Scientist: A tryptophan on a strand of the ribosomal silencing factor RsfS, from Actinomycetota, marks the site for this nanobody.

The target is: MTYRGDPSDTRELALAAAAIAYEKKAEDVVLLDMRGLVDYTDFLVICTGRTPRQTKAISEEIRHRLKKDMGVTPRRVEGEKEGDWILIDALDIVVHVFTPEARDFYRLDRLWREAPLEQFAPSPA

The starting binder is: QVQLQESGGGLVQPGGSLRLSCAASGSITIFTIFGWYRQPPGKQREWVATILNPRIIDYADSVKGRFAISRDNAKNTVYLQMNDLKPEDTAVYYCNAANPTSHSWGQGTQVTVSS

Predicted starting complex, target first:
């Protein structure tokens, strides 16, 4: 992979979304490398907001900052009315924001056991 | 909304095979998660298998190696191929579909494994 350092690198886009979620206090932020496994996206970002109000806030911040900072407008956002599972489809990445109960029920990150999984944590200083 | 209709249940002898079908219609996308659950007599419903796409599949330990879930996107149909059936596989089998906006169950199809 020679995409590191490329500003259009899809992993860098996924990391940006993960960092925004983390800054908004999302829990269990993970990235899944989907390249070679599916053809509709390169990375999944999965995270948890404690309540539907927090999942909505996380979603809004991700969408706002991806547009403002990265020039990326999501094609589609689903699930905001209920807030237990919000999907942000930004083509090269897809972000899932769950409440804890919904994340356990849908098991999305467990389904991806064969995908390279990276837990997001800010780098030590 | 997603509407689901199961079929393919029936009576089969131990060691036999059945193929369940789940025809889906409505608001189906590439993000829709399909699953099979079953409810044995007098017991709670239990998870059997889940599929998002052909490479993203998971099974309960009790059916792994005997059951195969598959999805035909052109037909919006999910299948459960059940091989080497055992009396403990006797249950009502339910298809499930989940989207961020929709969470649907079928009405169920009876599978009975009996000699």
């Amino acid at each position: 992979m020679t995409y590191r350092g490329d500003p259009s690198d899809t992993r860098e886009l996924a990391l940006a979304a993960a960092a925004i979620a983390y800054e908004k206090k999302a829990e269990d932020v993970v990235l899944l490398d989907m390249r070679g496994l599916v053809d509709y996206t390169d990375f999944l970002v999965i995270c948890t907001g404690r309540t539907p109000r927090q999942t909505k806030a996380i979603s809004e911040e991700i969408r706002h900052r991806l547009k403002k900072d990265m020039g990326v407008t999501p094609r589609r956002v689903e699930g905001e009315k209920e807030g237990d599972w919000i999907l942000i489809d930004a083509l090269d990445i897809v972000v899932h924001v769950f409440t804890p109960e919904a994340r356990d029920f849908y098991r999305l990150d467990r389904l991806w056991r064969e995908a390279p999984l990276e837990q997001f944590a800010p780098s030590p200083a | 909304q997603v509407q689901l209709q199961e079929s393919g249940g029936g009576l089969v002898q131990p060691g036999g095979s059945l193929r369940l079908s789940c025809a889906a219609s409505g608001s189906i996308t590439i993000f829709t998660i399909f699953g099979w659950y079953r409810q044995p007599p007098g017991k709670q419903r239990e998870w059997v298998a889940t599929i998002l796409n052909p490479r993203i599949i998971d099974y309960a330990d009790s059916v792994k190696g005997r059951f195969a879930i598959s999805r035909d996107n052109a037909k919006n149909t999910v299948y459960l191929q059940m091989n080497d059936l055992k009396p403990e596989d006797t249950a009502v089998y339910y298809c499930n579909a989940a989207n961020p906006t929709s969470h649907s169950w079928g009405q169920g199809t009876q599978v009975t494994v009996s000699s």

Numbering is sequential along each chain, with no antibody scheme. How do they meet?

Colleague: Binder Ile33 and Pro100 rest against that tryptophan, target Trp85, while the CDR2 loop covers target Leu111 and Trp112. The structures and binding effects, however believable, are all computed rather than measured. Each mutant is made from and compared with the best design so far, the template.

Scientist: What does threonine 101 to isoleucine do in CDR3?

Colleague: It ranks about the same, so the template stays. Either side chain only grazes target Glu78 and Gly79, which probably offers extra hydrocarbon little to cover.

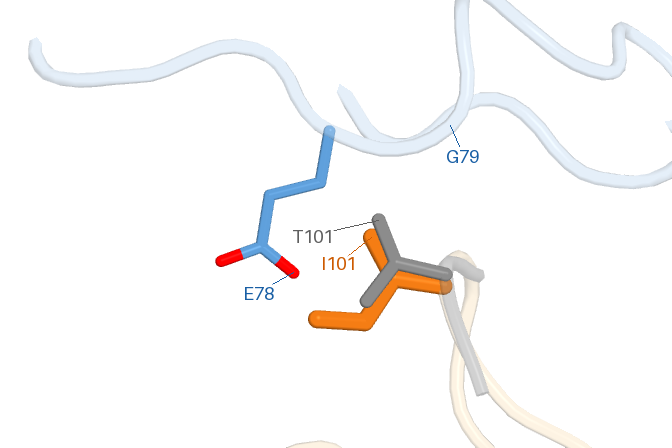
Threonine 101 to isoleucine, with the old side chain gray, the new one orange, and target Glu78 and Gly79 blue. In every panel, a dashed line is a polar contact in that particular model; the text follows the consensus of the predictions, so the two can differ.

Scientist: And threonine 50 to valine with alanine 98 to leucine?

Colleague: The pair underperforms in silico. In the template, Thr50 in CDR2 meets target Leu111, and Ala98 in CDR3 meets target Tyr106. The mutant cannot be placed reliably, so crowding by leucine is only a guess.

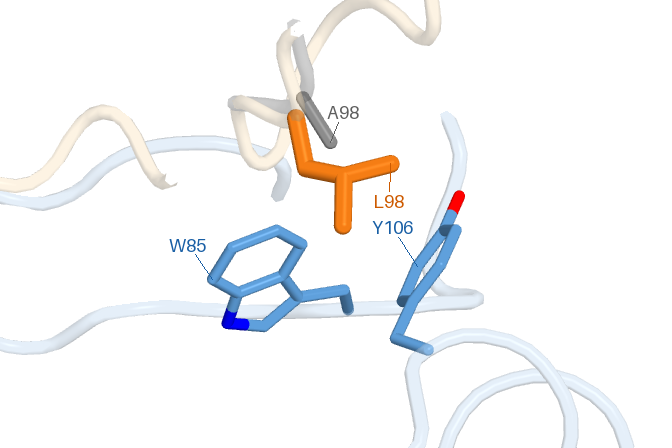
Alanine 98 to leucine, with target Trp85 and Tyr106.

Scientist: What about histidine 103 to lysine in CDR3?

Colleague: Predicted affinity is higher, and Lys103 joins the template. Histidine lies against target Phe105 and Tyr106. Lysine keeps the Tyr106 contact and forms a salt bridge with target Asp84, so its long, positively charged side chain seems to suit this acidic loop.

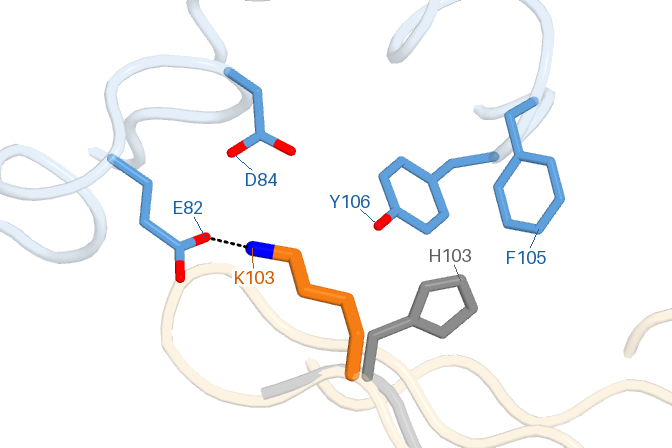
Histidine 103 to lysine, with target Glu82, Asp84, Phe105 and Tyr106.

Scientist: Phenylalanine 31 to tyrosine, together with threonine 50 to phenylalanine?

Colleague: The ranking hardly moves, and neither is kept. In CDR1, Tyr31 preserves packing against target Tyr40, Leu87 and Val94 and adds a hydrogen bond to Asp89. Binder Phe50 reaches target Arg107 as well as Leu111. The added contacts bring no net gain.

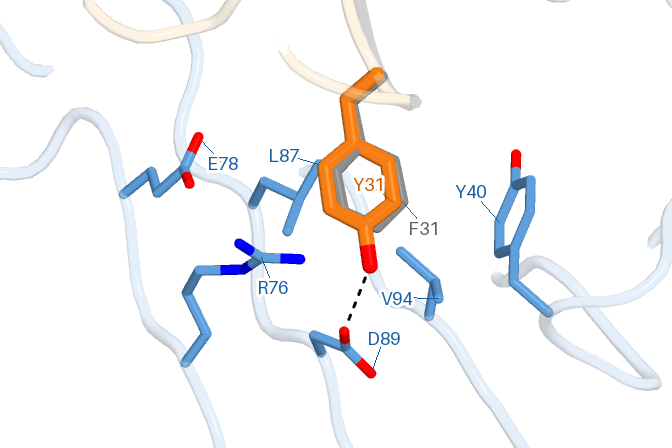
Phenylalanine 31 to tyrosine, with target Tyr40, Leu87, Asp89 and Val94.

Scientist: How about phenylalanine 31 to arginine with lysine 103 to leucine?

Colleague: That ranks far worse, with no dependable binding geometry. Arginine brings charge to a position facing hydrophobic target Leu87 and Val94, and leucine cannot form the salt bridge to Asp84. Either could be responsible.

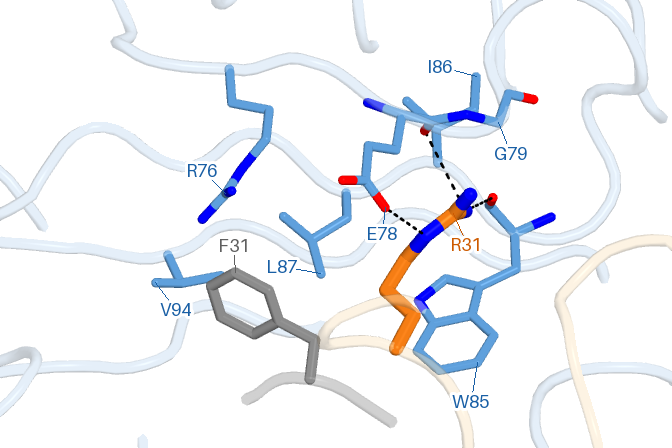
Phenylalanine 31 to arginine, with target Arg76, Glu78, Leu87 and Val94.

Scientist: What happens with threonine 32 to tyrosine in CDR1?

Colleague: The modelled interaction gets weaker. Neither residue touches the target consistently, but CDR2 contacts change: binder Leu52 and Ile56 lose target Trp112, while Ile56 gains target Met34 and binder Asp58 gains target Arg110. The cost may therefore be indirect.

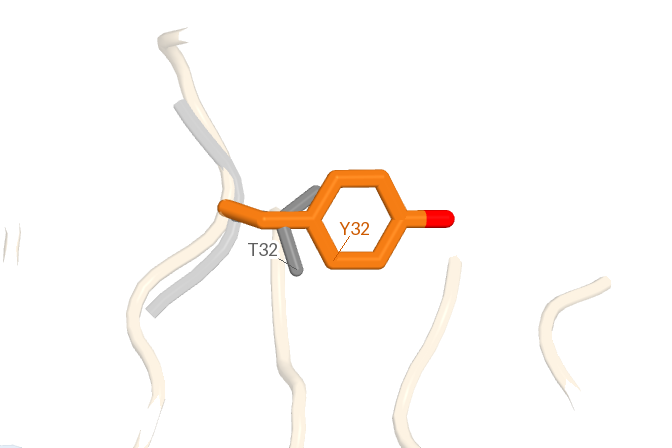
Threonine 32 to tyrosine, with no target residue near enough to draw.

Scientist: And arginine 55 to glycine with isoleucine 56 to lysine, in CDR2?

Colleague: Predicted affinity is far higher, and both enter the template. Glycine gives up arginine's hydrogen bond to the target Gly36 backbone and its contact with Leu37. Lys56 still lies along target Leu111 and Trp112, and adds a salt bridge to Glu114. Elsewhere, binder Thr32 and Trp47 gain target Trp85 and Arg110 respectively, while CDR1 loses target Tyr40 and Leu87. The bridge is a plausible cause, though this mutant cannot separate the mutations.

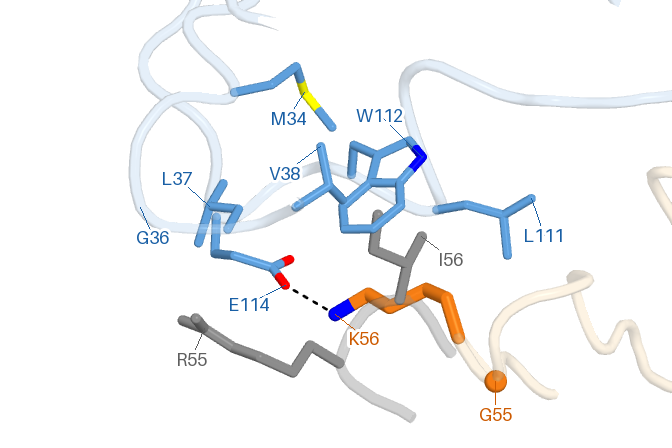
Arginine 55 to glycine and isoleucine 56 to lysine, with target Gly36, Leu37, Leu111, Trp112 and Glu114.

Scientist: Isoleucine 33 to aspartate, plus lysine 103 to asparagine?

Colleague: The modelled interaction gets much weaker, and the binder shifts. Ile33 in CDR1 packs against target Trp85 and Tyr106, whereas aspartate only brushes Trp85. Asn103 loses lysine's salt bridges, here to target Glu82 and Asp84. Lost hydrophobic packing and lost charge pairing may both contribute.

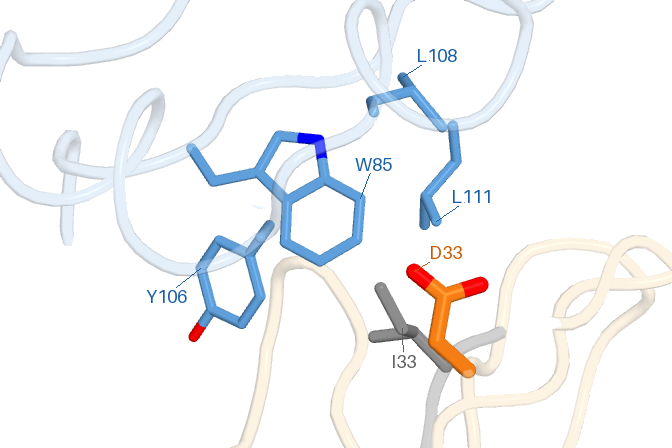
Isoleucine 33 to aspartate, with target Trp85, Tyr106, Leu108 and Leu111.

Scientist: What does lysine 56 to valine do?

Colleague: It ranks worse. Valine retains target Leu111 and Trp112 but cannot pair with Glu114, and binder Trp47, Asp58 and Tyr59 lose their interactions with target Arg110. This suggests that packing alone does not replace lysine's charge.

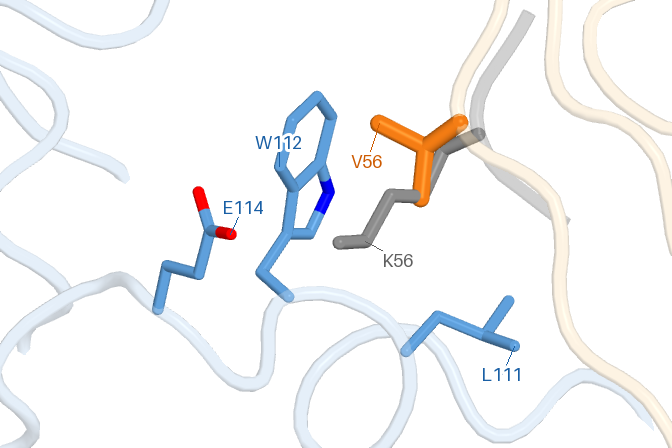
Lysine 56 to valine, with target Leu111, Trp112 and Glu114.

Scientist: And threonine 32 to tyrosine with serine 102 to glutamine?

Colleague: This mutant outperforms the template in silico and replaces it. Tyr32 leans on target Trp85, as threonine does by now, and position 102 in CDR3 has no lasting contact either way. Binder Lys56 loses target Leu111. These contacts don't explain the gain. Since tyrosine alone ranks worse on an earlier template, either glutamine or the altered CDR2 may matter.

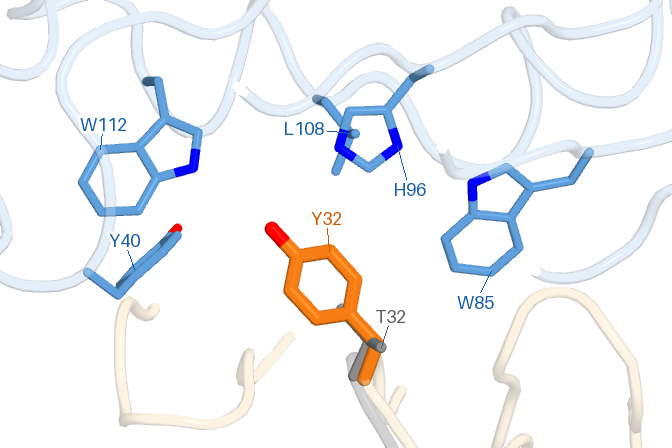
Threonine 32 to tyrosine, with target Tyr40, Trp85, His96, Leu108 and Trp112.

Scientist: What about tyrosine 32 to histidine?

Colleague: Predicted affinity is about level, so tyrosine stays. Histidine keeps a ring against target Trp85 and adds a hydrogen bond to Glu78, which perhaps only replaces bonds to water.

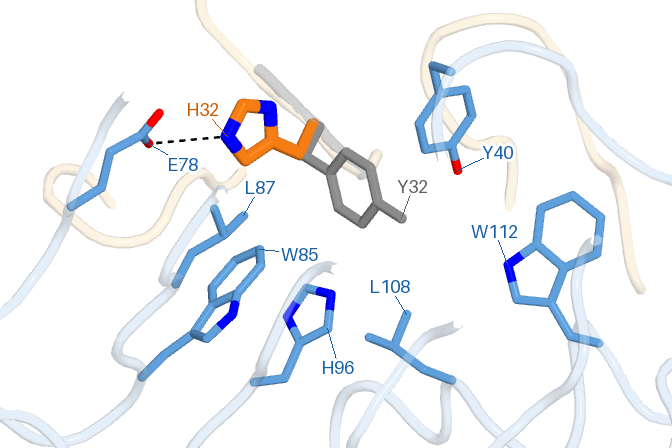
Tyrosine 32 to histidine, with target Tyr40, Glu78 and Trp85.

Scientist: Threonine 29 to serine with asparagine 99 to serine?

Colleague: The ranking is essentially unchanged, and neither carries forward. Both positions look peripheral: 29 in CDR1 makes no persistent contact, and 99 in CDR3 just skims target Trp85, before and after.

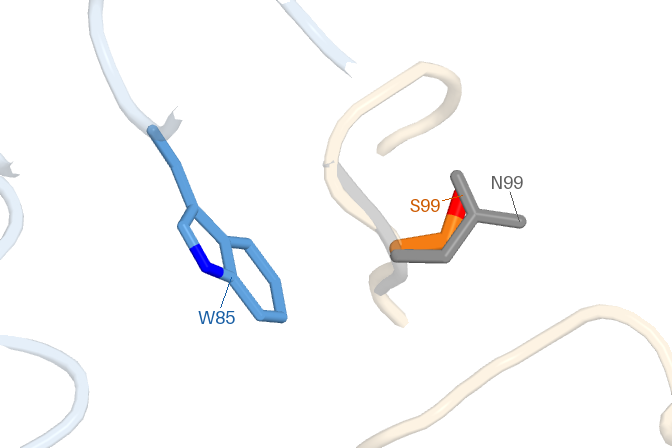
Asparagine 99 to serine, with target Trp85.

Scientist: How does proline 100 to glutamine fare in CDR3?

Colleague: Predicted affinity is lower. Glutamine keeps proline's contacts with target Glu78, Trp85 and Leu87 and adds Gly79, but binder Thr101 loses Glu78. Proline's rigid ring may hold the loop in a useful shape.

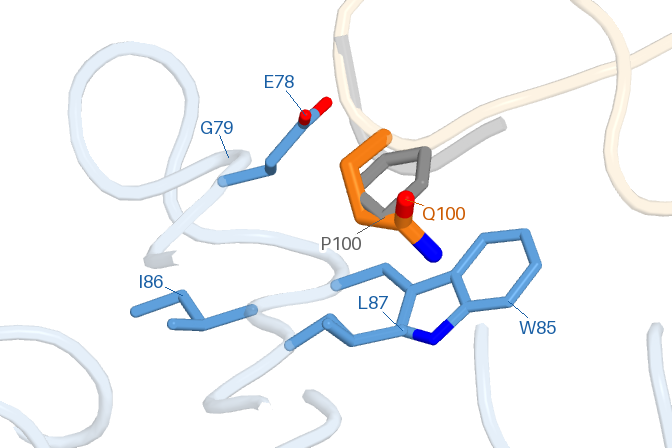
Proline 100 to glutamine, with target Glu78, Gly79, Trp85 and Leu87.

Scientist: And threonine 50 to asparagine with lysine 103 to arginine?

Colleague: Together they underperform in silico. Position 50 still meets target Leu111, and arginine still pairs with target Asp84, so the contacts leave the decline unexplained.

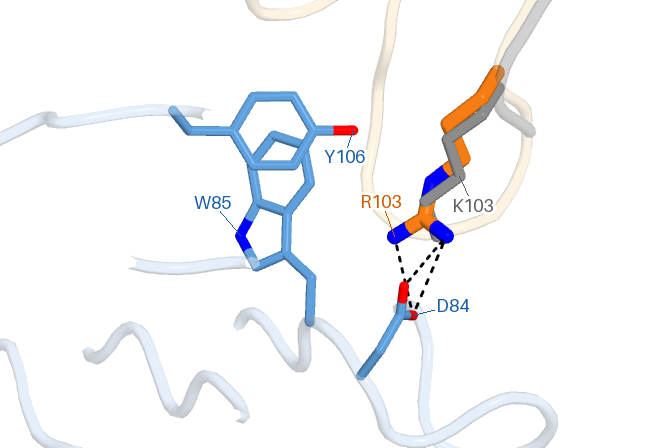
Lysine 103 to arginine, with target Asp84, Trp85 and Tyr106.

Scientist: Tyrosine 32 to asparagine?

Colleague: It ranks alongside the template, which keeps tyrosine. Asparagine also sits against target Trp85, suggesting that an aromatic ring is optional here.

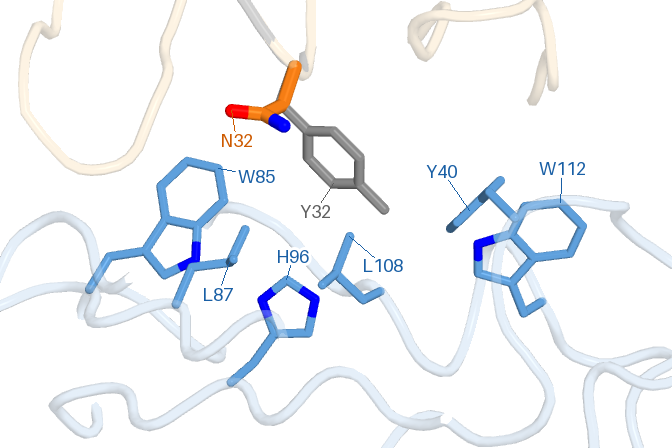
Tyrosine 32 to asparagine, with target Tyr40, Trp85 and Leu87.

Scientist: What about tyrosine 32 to valine with aspartate 58 to valine?

Colleague: The modelled interaction weakens. Val32 maintains the contact with target Trp85. In CDR2, Val58 keeps target Leu111 but forfeits aspartate's salt bridges to Arg110 and Arg113, and binder Trp47 and Tyr59 also let go of Arg110. Given the tolerance at 32, the lost acid is the likelier cause, though it is not isolated.

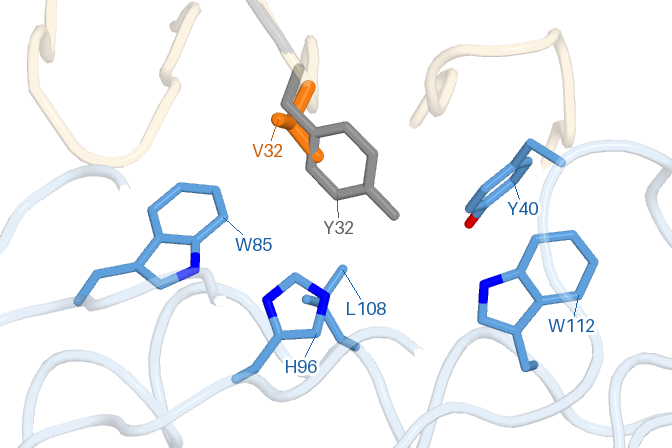
Tyrosine 32 to valine, with target Tyr40, Trp85 and Trp112.

Scientist: And lysine 56 to isoleucine?

Colleague: Predicted affinity is far lower. Lysine packs against target Trp112 and bridges to Glu114, whereas isoleucine touches Leu111 and Glu114 with no charge to offer. Because binder Gly55 remains, this reversal shows that lysine itself matters in the predictions, probably through its salt bridge.

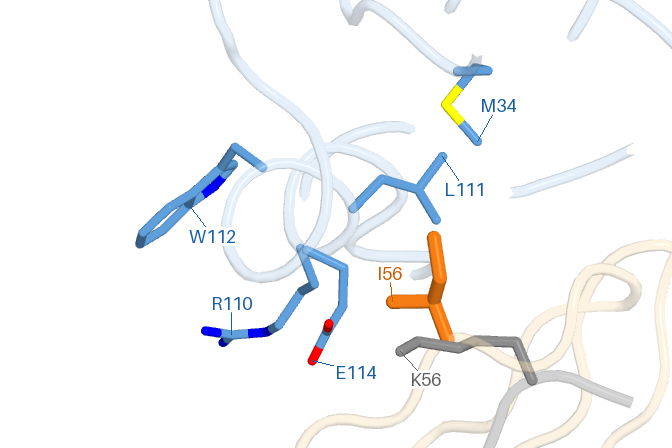
Lysine 56 to isoleucine, with target Leu111, Trp112 and Glu114.

Scientist: Which design is best overall?

Colleague: The template carrying Tyr32, Gly55, Lys56, Gln102 and Lys103. It ranks far better than the start, and its interface is predicted with confidence.

Its sequence is: QVQLQESGGGLVQPGGSLRLSCAASGSITIFYIFGWYRQPPGKQREWVATILNPGKIDYADSVKGRFAISRDNAKNTVYLQMNDLKPEDTAVYYCNAANPTQKSWGQGTQVTVSS

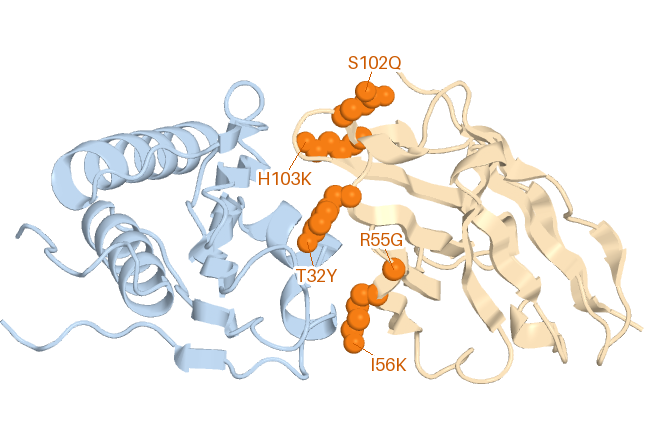
The whole final complex, with the target pale blue, the binder pale orange and the mutated side chains as orange spheres.

Scientist: So what does this target want from a binder?

Colleague: The predictions favor a hydrophobic center bordered by matched charges. In the center, binder Ile33, Ala98 and Pro100 cover target Trp85 and Tyr106, while binder Thr50 and Leu52 cover the Leu111 and Trp112 patch. Framework Tyr37 and Trp105 meet target Phe105. At the border, the favored residues are lysine at 56 for target Glu114, lysine at 103 for target Asp84 and, less certainly, aspartate at 58 for target Arg110 and Arg113. Binder position 32 accepts tyrosine, histidine or asparagine.

The predictions argue against branched hydrophobic residues at 56 and glutamine in place of Pro100. Paired mutations also cast doubt on charge at 31 or 33, bulk at 98 and neutral residues at 103. An extra hydrogen bond or contact does not by itself promise higher predicted affinity.